# Nanobody design against a bacterial PqqD family protein

Target, a PqqD family protein: MAKGRGITLIQEISVSKRLTHLALSDDGFLFDTASGNTFTLNSSATFILRRLIEGRDRKEIAEELCRAYDTGEEIAMQDIDQFLQYLLDLELLPQKDQEKRP

Starting binder, a 123-residue nanobody (VHH): QVQLQESGGGLVQAGGSLRVSCAASGRTLDNFFVAWFRQAPGKEREFLAAMLWDGDTFYGDSVRGRFTISRDYAKNSVDLQLDGLRPEDTAVYYCAAIDVKDIPPGGSPLRYWGQGTQVTVSS

Modelled complex:
């Protein structure tokens, strides 16, 4: 339990640190200061990412999505998880200590 | 097409200041995202500062509080004021830009790059 909890905390700190390198505008413009890559996001993705950068957890974001977009909590959680995977695929979140996929 | 040209580099003593300028020709930078980087020989390129078309700014951790980015609409330039310079700031300083309309959903690297201007800080 202690080791697993410690590893989880390091990964959470790593994600929080990575997010500080992302510059996001309210218009959905995203700049990754580490890679130099630019991106555009739709309104719901911008909404989610802003709150991730602010340190909100998935439950808090899902509740806000439900109110803002008149959607169910299960759908909101799925949207958040899909967006997190999108960020991972674009190398905008740190990978865990695991082998790179070819 | 846009062409970027950096200027304002030079030799300065530690503790001194310089202003480097990223001037554009061909098109105005009014709707561009503009970023400044630097690179010393044998080192990776380092992000310094960026300016959105709406005036929002972003700074790298190593230069926050010492460098200031600003836009000069009359000169069609984005400038970086370098204060409190240290020998470790010695590098070639580059600007780069992209028009927001040129960014696809999957992302894009910055499209236009200047040739760079050398900043050398002596002790």
């Amino acid at each position: 339990m202690a080791k697993g909890r410690g590893i989880t905390l390091i990964q959470e700190i790593s994600v929080s640190k990575r997010l500080t390198h992302l510059a996001l505008s309210d218009d959905g413009f995203l700049f990754d200061t580490a890679s130099g890559n630019t991106f555009t996001l739709n309104s719901s993705a911008t909404f989610i990412l802003r709150r991730l950068i602010e340190g909100r957890d998935r439950k808090e974001i899902a509740e806000e999505l439900c109110r803002a977009y008149d959607t169910g909590e299960e759908i909101a959680m799925q949207d958040i998880d899909q967006f997190l995977q999108y960020l991972l695929d674009l190398e905008l979140l740190p990978q865990k200590d695991q082998e790179k996929r070819p | 097409q846009v062409q970027l040209q950096e200027s304002g580099g030079g030799l300065v003593q530690a503790g001194g200041s310089l202003r480097v300028s990223c001037a554009a020709s061909g098109r105005t930078l009014d709707n561009f995202f503009v970023a400044w980087f630097r690179q010393a020989p044998g080192k990776e390129r380092e992000f310094l500062a960026a300016m959105l078309w709406d005036g929002d700014t972003f700074y790298g951790d190593s230069v926050r509080g010492r460098f200031t980015i600003s836009r000069d609409y009359a000169k069609n330039s984005v400038d970086l004021q370098l204060d409190g310079l240290r020998p470790e700031d010695t590098a070639v300083y580059y600007c780069a830009a992209i028009d927001v309309k040129d960014i696809p959903p999957g992302g894009s690297p910055l499209r236009y790059w200047g040739q760079g201007t050398q900043v050398t800080v002596s002790s």

The site was mostly a strand surface, covering target Ala23 to Ser25, Phe29, Phe31 and Gly36 to Thr40. It was bordered by loop residues Asp27 and Thr33 to Ser35 and by helical Tyr86 and Leu90. The nanobody approached it with all three CDR loops and part of its framework. Numbering ran sequentially along each chain, without an antibody numbering scheme.

All structures and binding effects here, however plausible, were predictions and not measurements. Each step made substitutions in the binder and was compared with the incumbent, the best design up to that point.

## CDR3 at target Asn37 and Phe39

Step 1, G107L, was predicted to make the nanobody bind far worse. Gly107 in CDR3 had only grazed target Thr38 and Phe39. Leucine lay against target Asn37 and Phe39, but binder Phe33 and Ile103 both lost contact with Thr38. The bulky side chain may have displaced the loop from the strand.

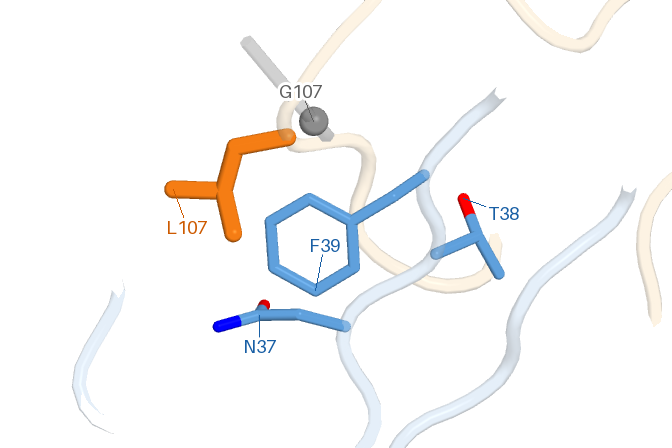
G107L beside target Asn37, Thr38 and Phe39, with the old side chain in gray, the new one in orange and target residues in blue. Throughout, dashed lines are the polar contacts of just the one model drawn; the text counts only contacts that most of the models share.

After step 2, G107E, the modelled interface was less stable. Glutamate touched target Asn37 and Phe39 and hydrogen-bonded to Asn37, while binder Trp53 gained a bond to target Asp27. However, binder Ile103 came away from Thr38 and Phe39, so the new polar contacts apparently did not repay the disturbed packing.

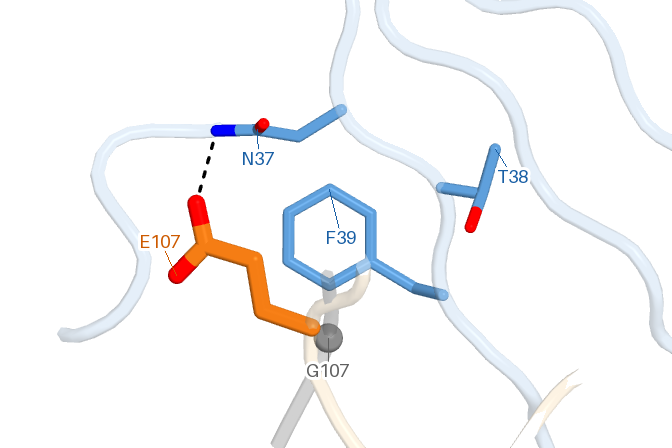
G107E with target Asn37, Thr38 and Phe39.

## CDR2 near target Asp27, and CDR3 near Thr40

Step 3, W53Y/P105M, roughly matched the incumbent in predicted binding. In CDR2, Trp53 had rested on target Phe29, whereas tyrosine hydrogen-bonded to target Asp27. In CDR3, methionine kept proline's backbone hydrogen bond to target Tyr86. Neither substitution was tested alone, so offsetting effects remained possible.

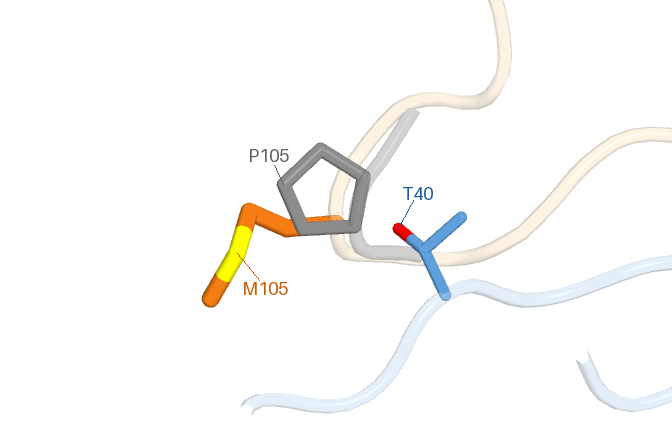
P105M with target Thr40.

Step 4, D54T/I103V, gave better predicted binding and became the incumbent. Asp54 in CDR2 had placed a negative charge near target Asp27, and neutral threonine removed that likely repulsion while making little contact itself. In CDR3, the smaller valine kept isoleucine's contacts with target Phe29, Thr38, Phe39 and Thr40, and neighbouring Pro104 gained a backbone-to-backbone hydrogen bond with Thr40. Charge relief and a closer loop fit were both plausible causes, but the credit could not be divided.

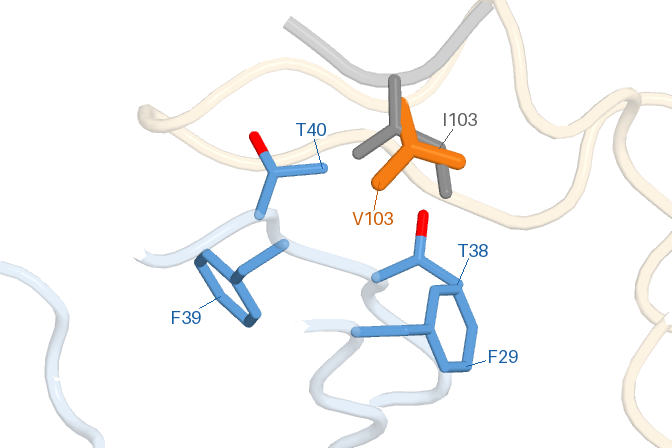
I103V with target Phe29, Thr38, Phe39 and Thr40.

## CDR1 and CDR3 across the strand face

The interface after step 5, F33V, was predicted to be less stable. Phe33 in CDR1 had spanned target Phe29, Phe31 and Thr38, but valine reached only Phe29. Binder Ala35 and Ala50 came into contact with Phe31, while binder Phe58 lost target Leu24. Valine was probably too short to cover this largely aromatic patch.

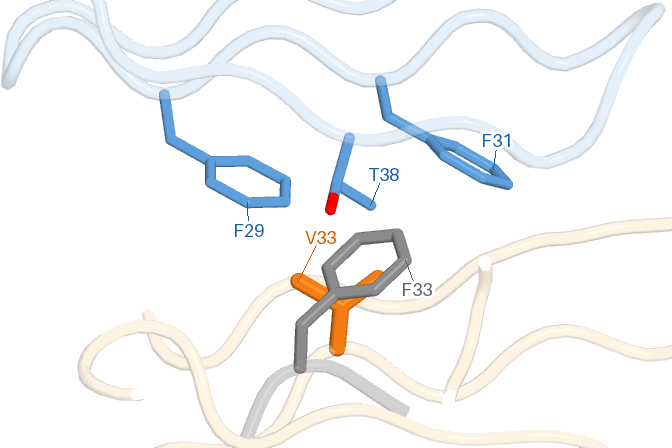
F33V with target Phe29, Phe31 and Thr38.

Step 6, I98L, underperformed the incumbent in the prediction. Ile98 in CDR3 had been at the edge of contact with target Thr38, and leucine settled against it. Meanwhile, the backbone bond from binder Pro104 to target Thr40 disappeared, as did the contact between binder Phe58 and target Leu24. Moving the side-chain branch seemed to improve local contact at the expense of the wider fit.

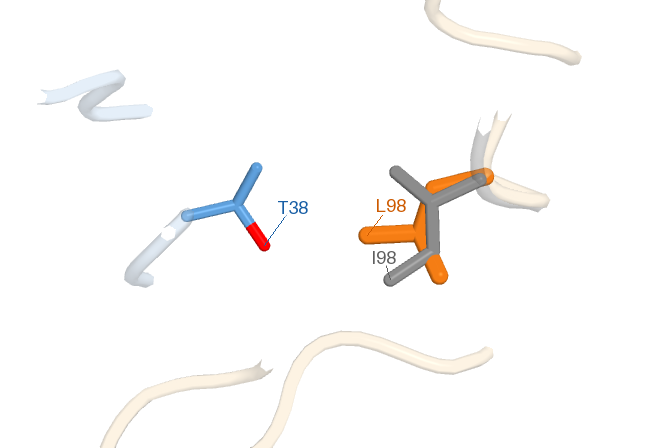
I98L with target Thr38.

Step 7, P104T, was expected to make the nanobody bind better and was carried forward. Both residues formed the same backbone-to-backbone hydrogen bond with target Thr40, so the contacts did not explain the gain. Removing the proline ring may have let CDR3 lie more easily along the strand.

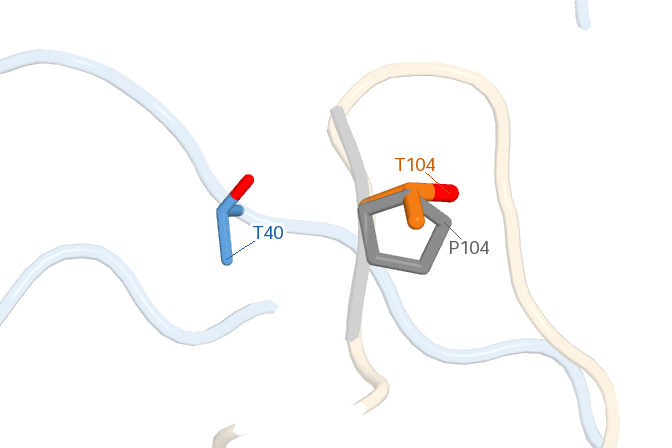
P104T with target Thr40.

Step 8, G107S, left the computed interface less stable. Where glycine had made only glancing contact, serine hydrogen-bonded to target Asn37 and touched Phe39. Binder Thr104 also gained a bond to target Thr40, so the contacts gave no reason for the decline. Since leucine, glutamate and serine had all fared worse, the loop probably needed glycine's small size or backbone freedom.

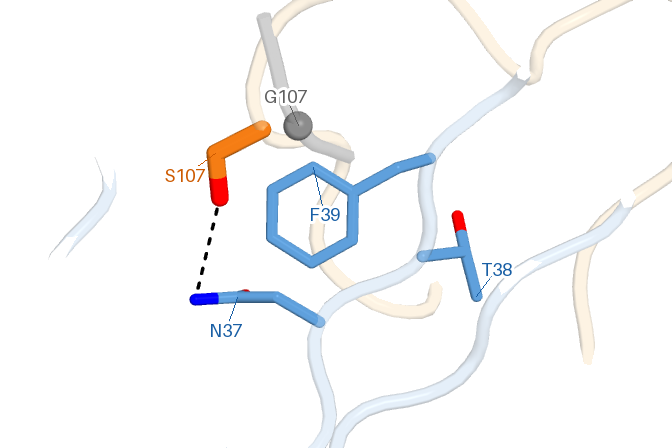
G107S with target Asn37, Thr38 and Phe39.

Step 9, S108A, was predicted to stand about level with the incumbent, and Ser108 was kept. Alanine preserved both of this CDR3 residue's backbone-mediated hydrogen bonds with target Thr38, suggesting that the serine hydroxyl contributed little.

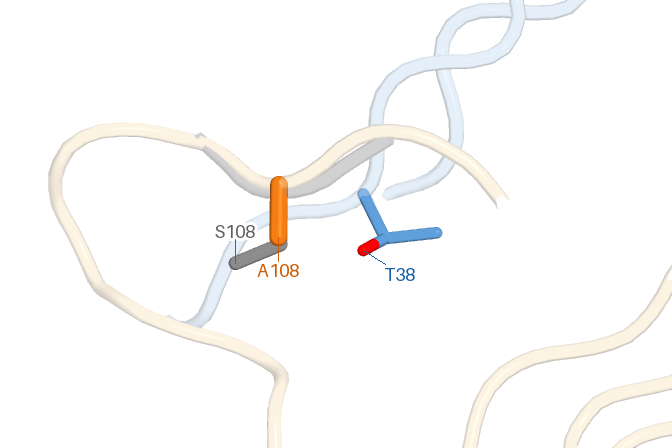
S108A with target Thr38.

Step 10, F33L, made no clear difference to predicted binding, so Phe33 stayed. Leucine retained target Phe31 but gave up Phe29 and Thr38. Around it, binder Ala35 and Ala50 met Phe31, and binder Val100 touched Phe29 as binder Leu52 left it. Longer than valine, leucine may have supplied enough hydrophobic bulk for this rearranged packing to suffice.

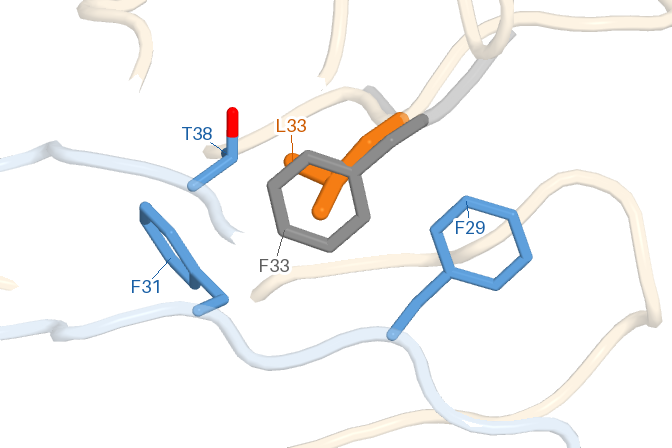
F33L with target Phe29, Phe31 and Thr38.

After step 11, P105V, the modelled interface was about as stable as before. Valine kept the backbone bond to target Tyr86 and added a contact with Thr40. That extra packing brought no evident benefit, and proline remained.

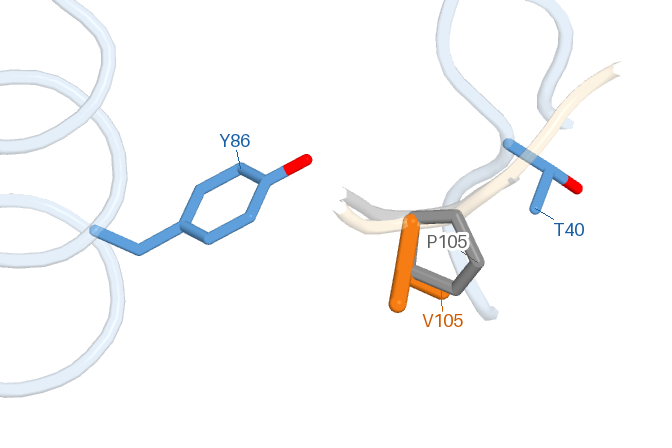
P105V with target Thr40 and Tyr86.

Step 12, F33Q, fell behind the incumbent in predicted binding. Glutamine touched target Phe31 and hydrogen-bonded to Thr38, but lost Phe29. The neighbours rearranged much as they had with leucine. In addition, binder Phe58 lost target Leu24, and binder Thr104 lost its backbone bond with target Thr40. A polar amide was probably a poor replacement for a hydrophobic group beside the target's aromatic rings.

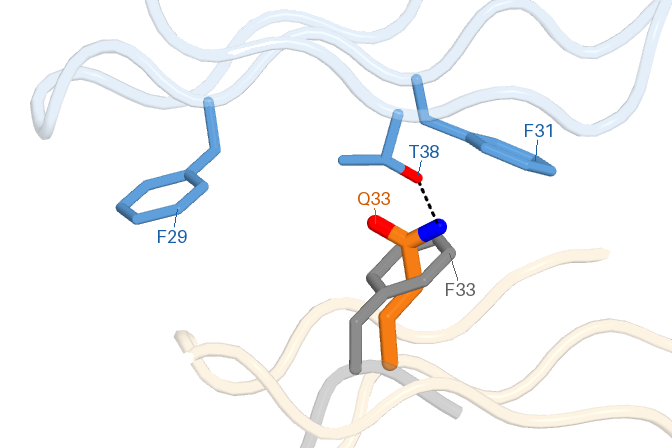
F33Q with target Phe29, Phe31 and Thr38.

With step 13, P105S, the nanobody was expected to bind much as before, and the incumbent stayed. Serine retained the backbone bond to target Tyr86 and added one to Thr40. The Tyr86 bond had survived every replacement at position 105, which may explain why the side chain mattered so little.

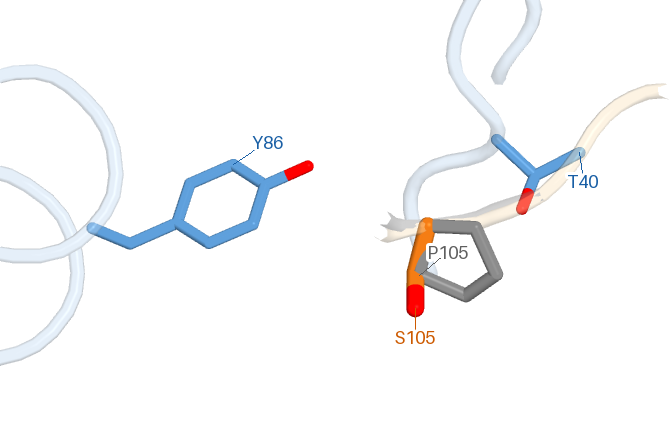
P105S with target Thr40 and Tyr86.

## CDR2 at target Ser25 and Phe29

Step 14, L52I, left the predicted stability of the interface essentially unchanged, and Leu52 was retained. Both isomers lay against target Phe29, which appeared to accept either shape of hydrophobic side chain.

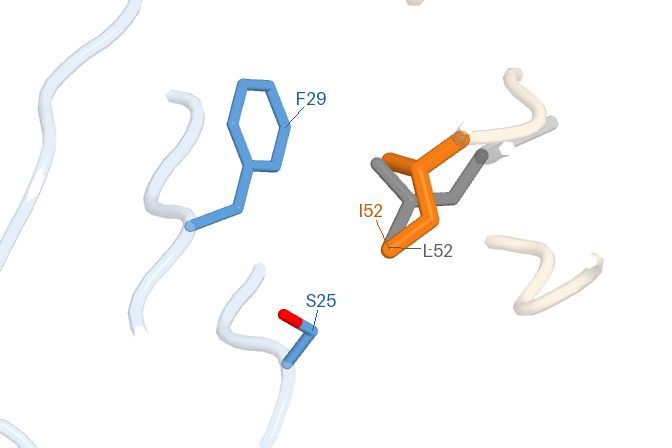
L52I with target Ser25 and Phe29.

Step 15, D56E, was predicted to outperform the incumbent and replaced it. Asp56 in CDR2 had scarcely reached target Ser25, whereas glutamate lay against it and formed a hydrogen bond. Because the charge was unchanged, the gain probably came from the reach of one extra methylene group.

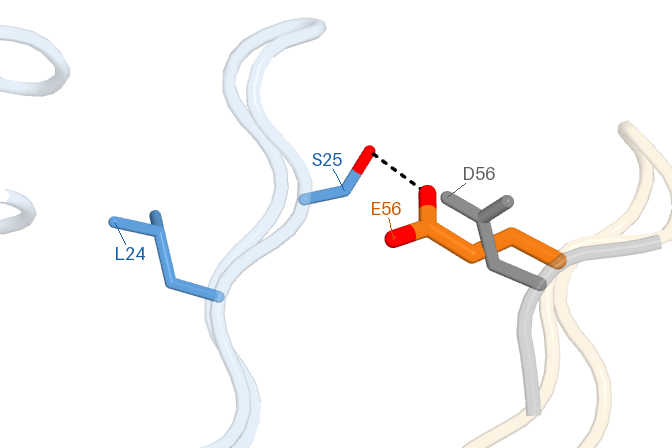
D56E with target Leu24 and Ser25.

## CDR3 along target Thr38

Step 16, S108P, made predicted binding far worse. Proline still showed the backbone bonds that serine had made with target Thr38, but binder Glu56 lost its hydrogen bond to target Ser25. That loss alone hardly explained so large a drop. Proline restricts the backbone and lacks an amide hydrogen, so it may have strained the pairing of loop and strand.

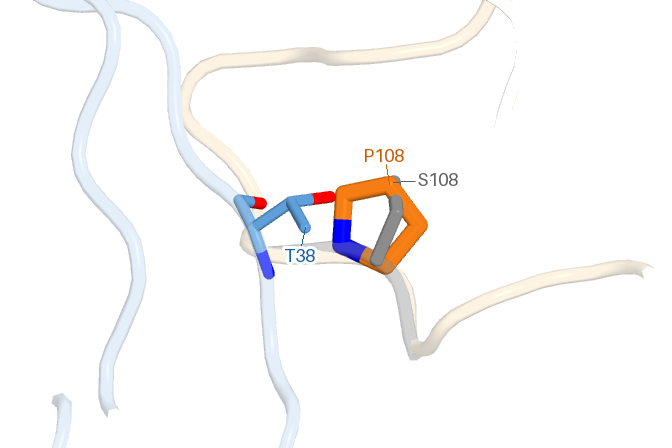
S108P with target Thr38.

The interface after step 17, G106S/S108I, was computed to be less stable. Serine at CDR3 position 106, like glycine, only brushed target Phe39 and Leu90. Isoleucine kept the backbone bonds with target Thr38, but the bond from binder Glu56 to target Ser25 was again lost. Either substitution could have shifted the binder, and neither was tested separately.

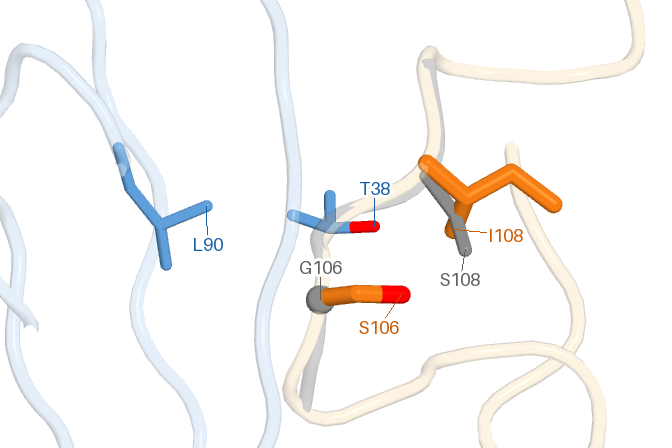
G106S/S108I with target Thr38 and Leu90.

## The whole interface

The best design overall came from step 15 and carried D54T/D56E/I103V/P104T. It was predicted to bind far better than the starting nanobody, and its interface was modelled with confidence.

Final sequence: QVQLQESGGGLVQAGGSLRVSCAASGRTLDNFFVAWFRQAPGKEREFLAAMLWTGETFYGDSVRGRFTISRDYAKNSVDLQLDGLRPEDTAVYYCAAIDVKDVTPGGSPLRYWGQGTQVTVSS

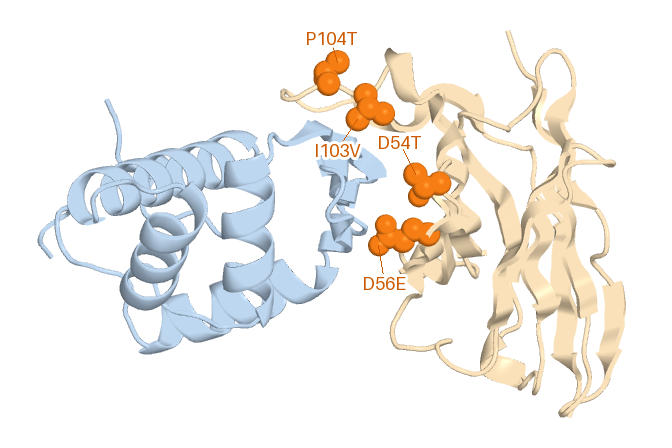
The final complex, with the target in pale blue, the binder in pale orange and side chains that differ from the start as orange spheres.

## What the target wanted from a binder

The predictions favored hydrophobic cover over target Phe29 and Phe31, supplied by binder Phe33, Phe37, Phe47, Leu52, Val103 and Leu110. Position 33 suited phenylalanine or leucine, and position 52 accepted leucine or isoleucine. Binder Phe58 extended the cover to target Ala23, Leu24 and Ser25.

They also favored a CDR3 held by backbone hydrogen bonds, from binder Thr104 to target Thr40, Pro105 to Tyr86, Ser108 to Thr38 and Leu110 to Gly36. This loop did best with threonine at 104, glycine at 107 and a small serine or alanine at 108, while position 105 was permissive. In CDR2, glutamate at 56 was preferred for reaching target Ser25. Neutral threonine at 54, near target Asp27, was favored together with valine at 103.

The choices to avoid were a short or polar residue at 33, leucine at 98, any of the tested side chains at 107, proline at 108 and the G106S/S108I pair. An added local contact often failed to improve predicted binding, particularly when packing or backbone bonds were lost elsewhere.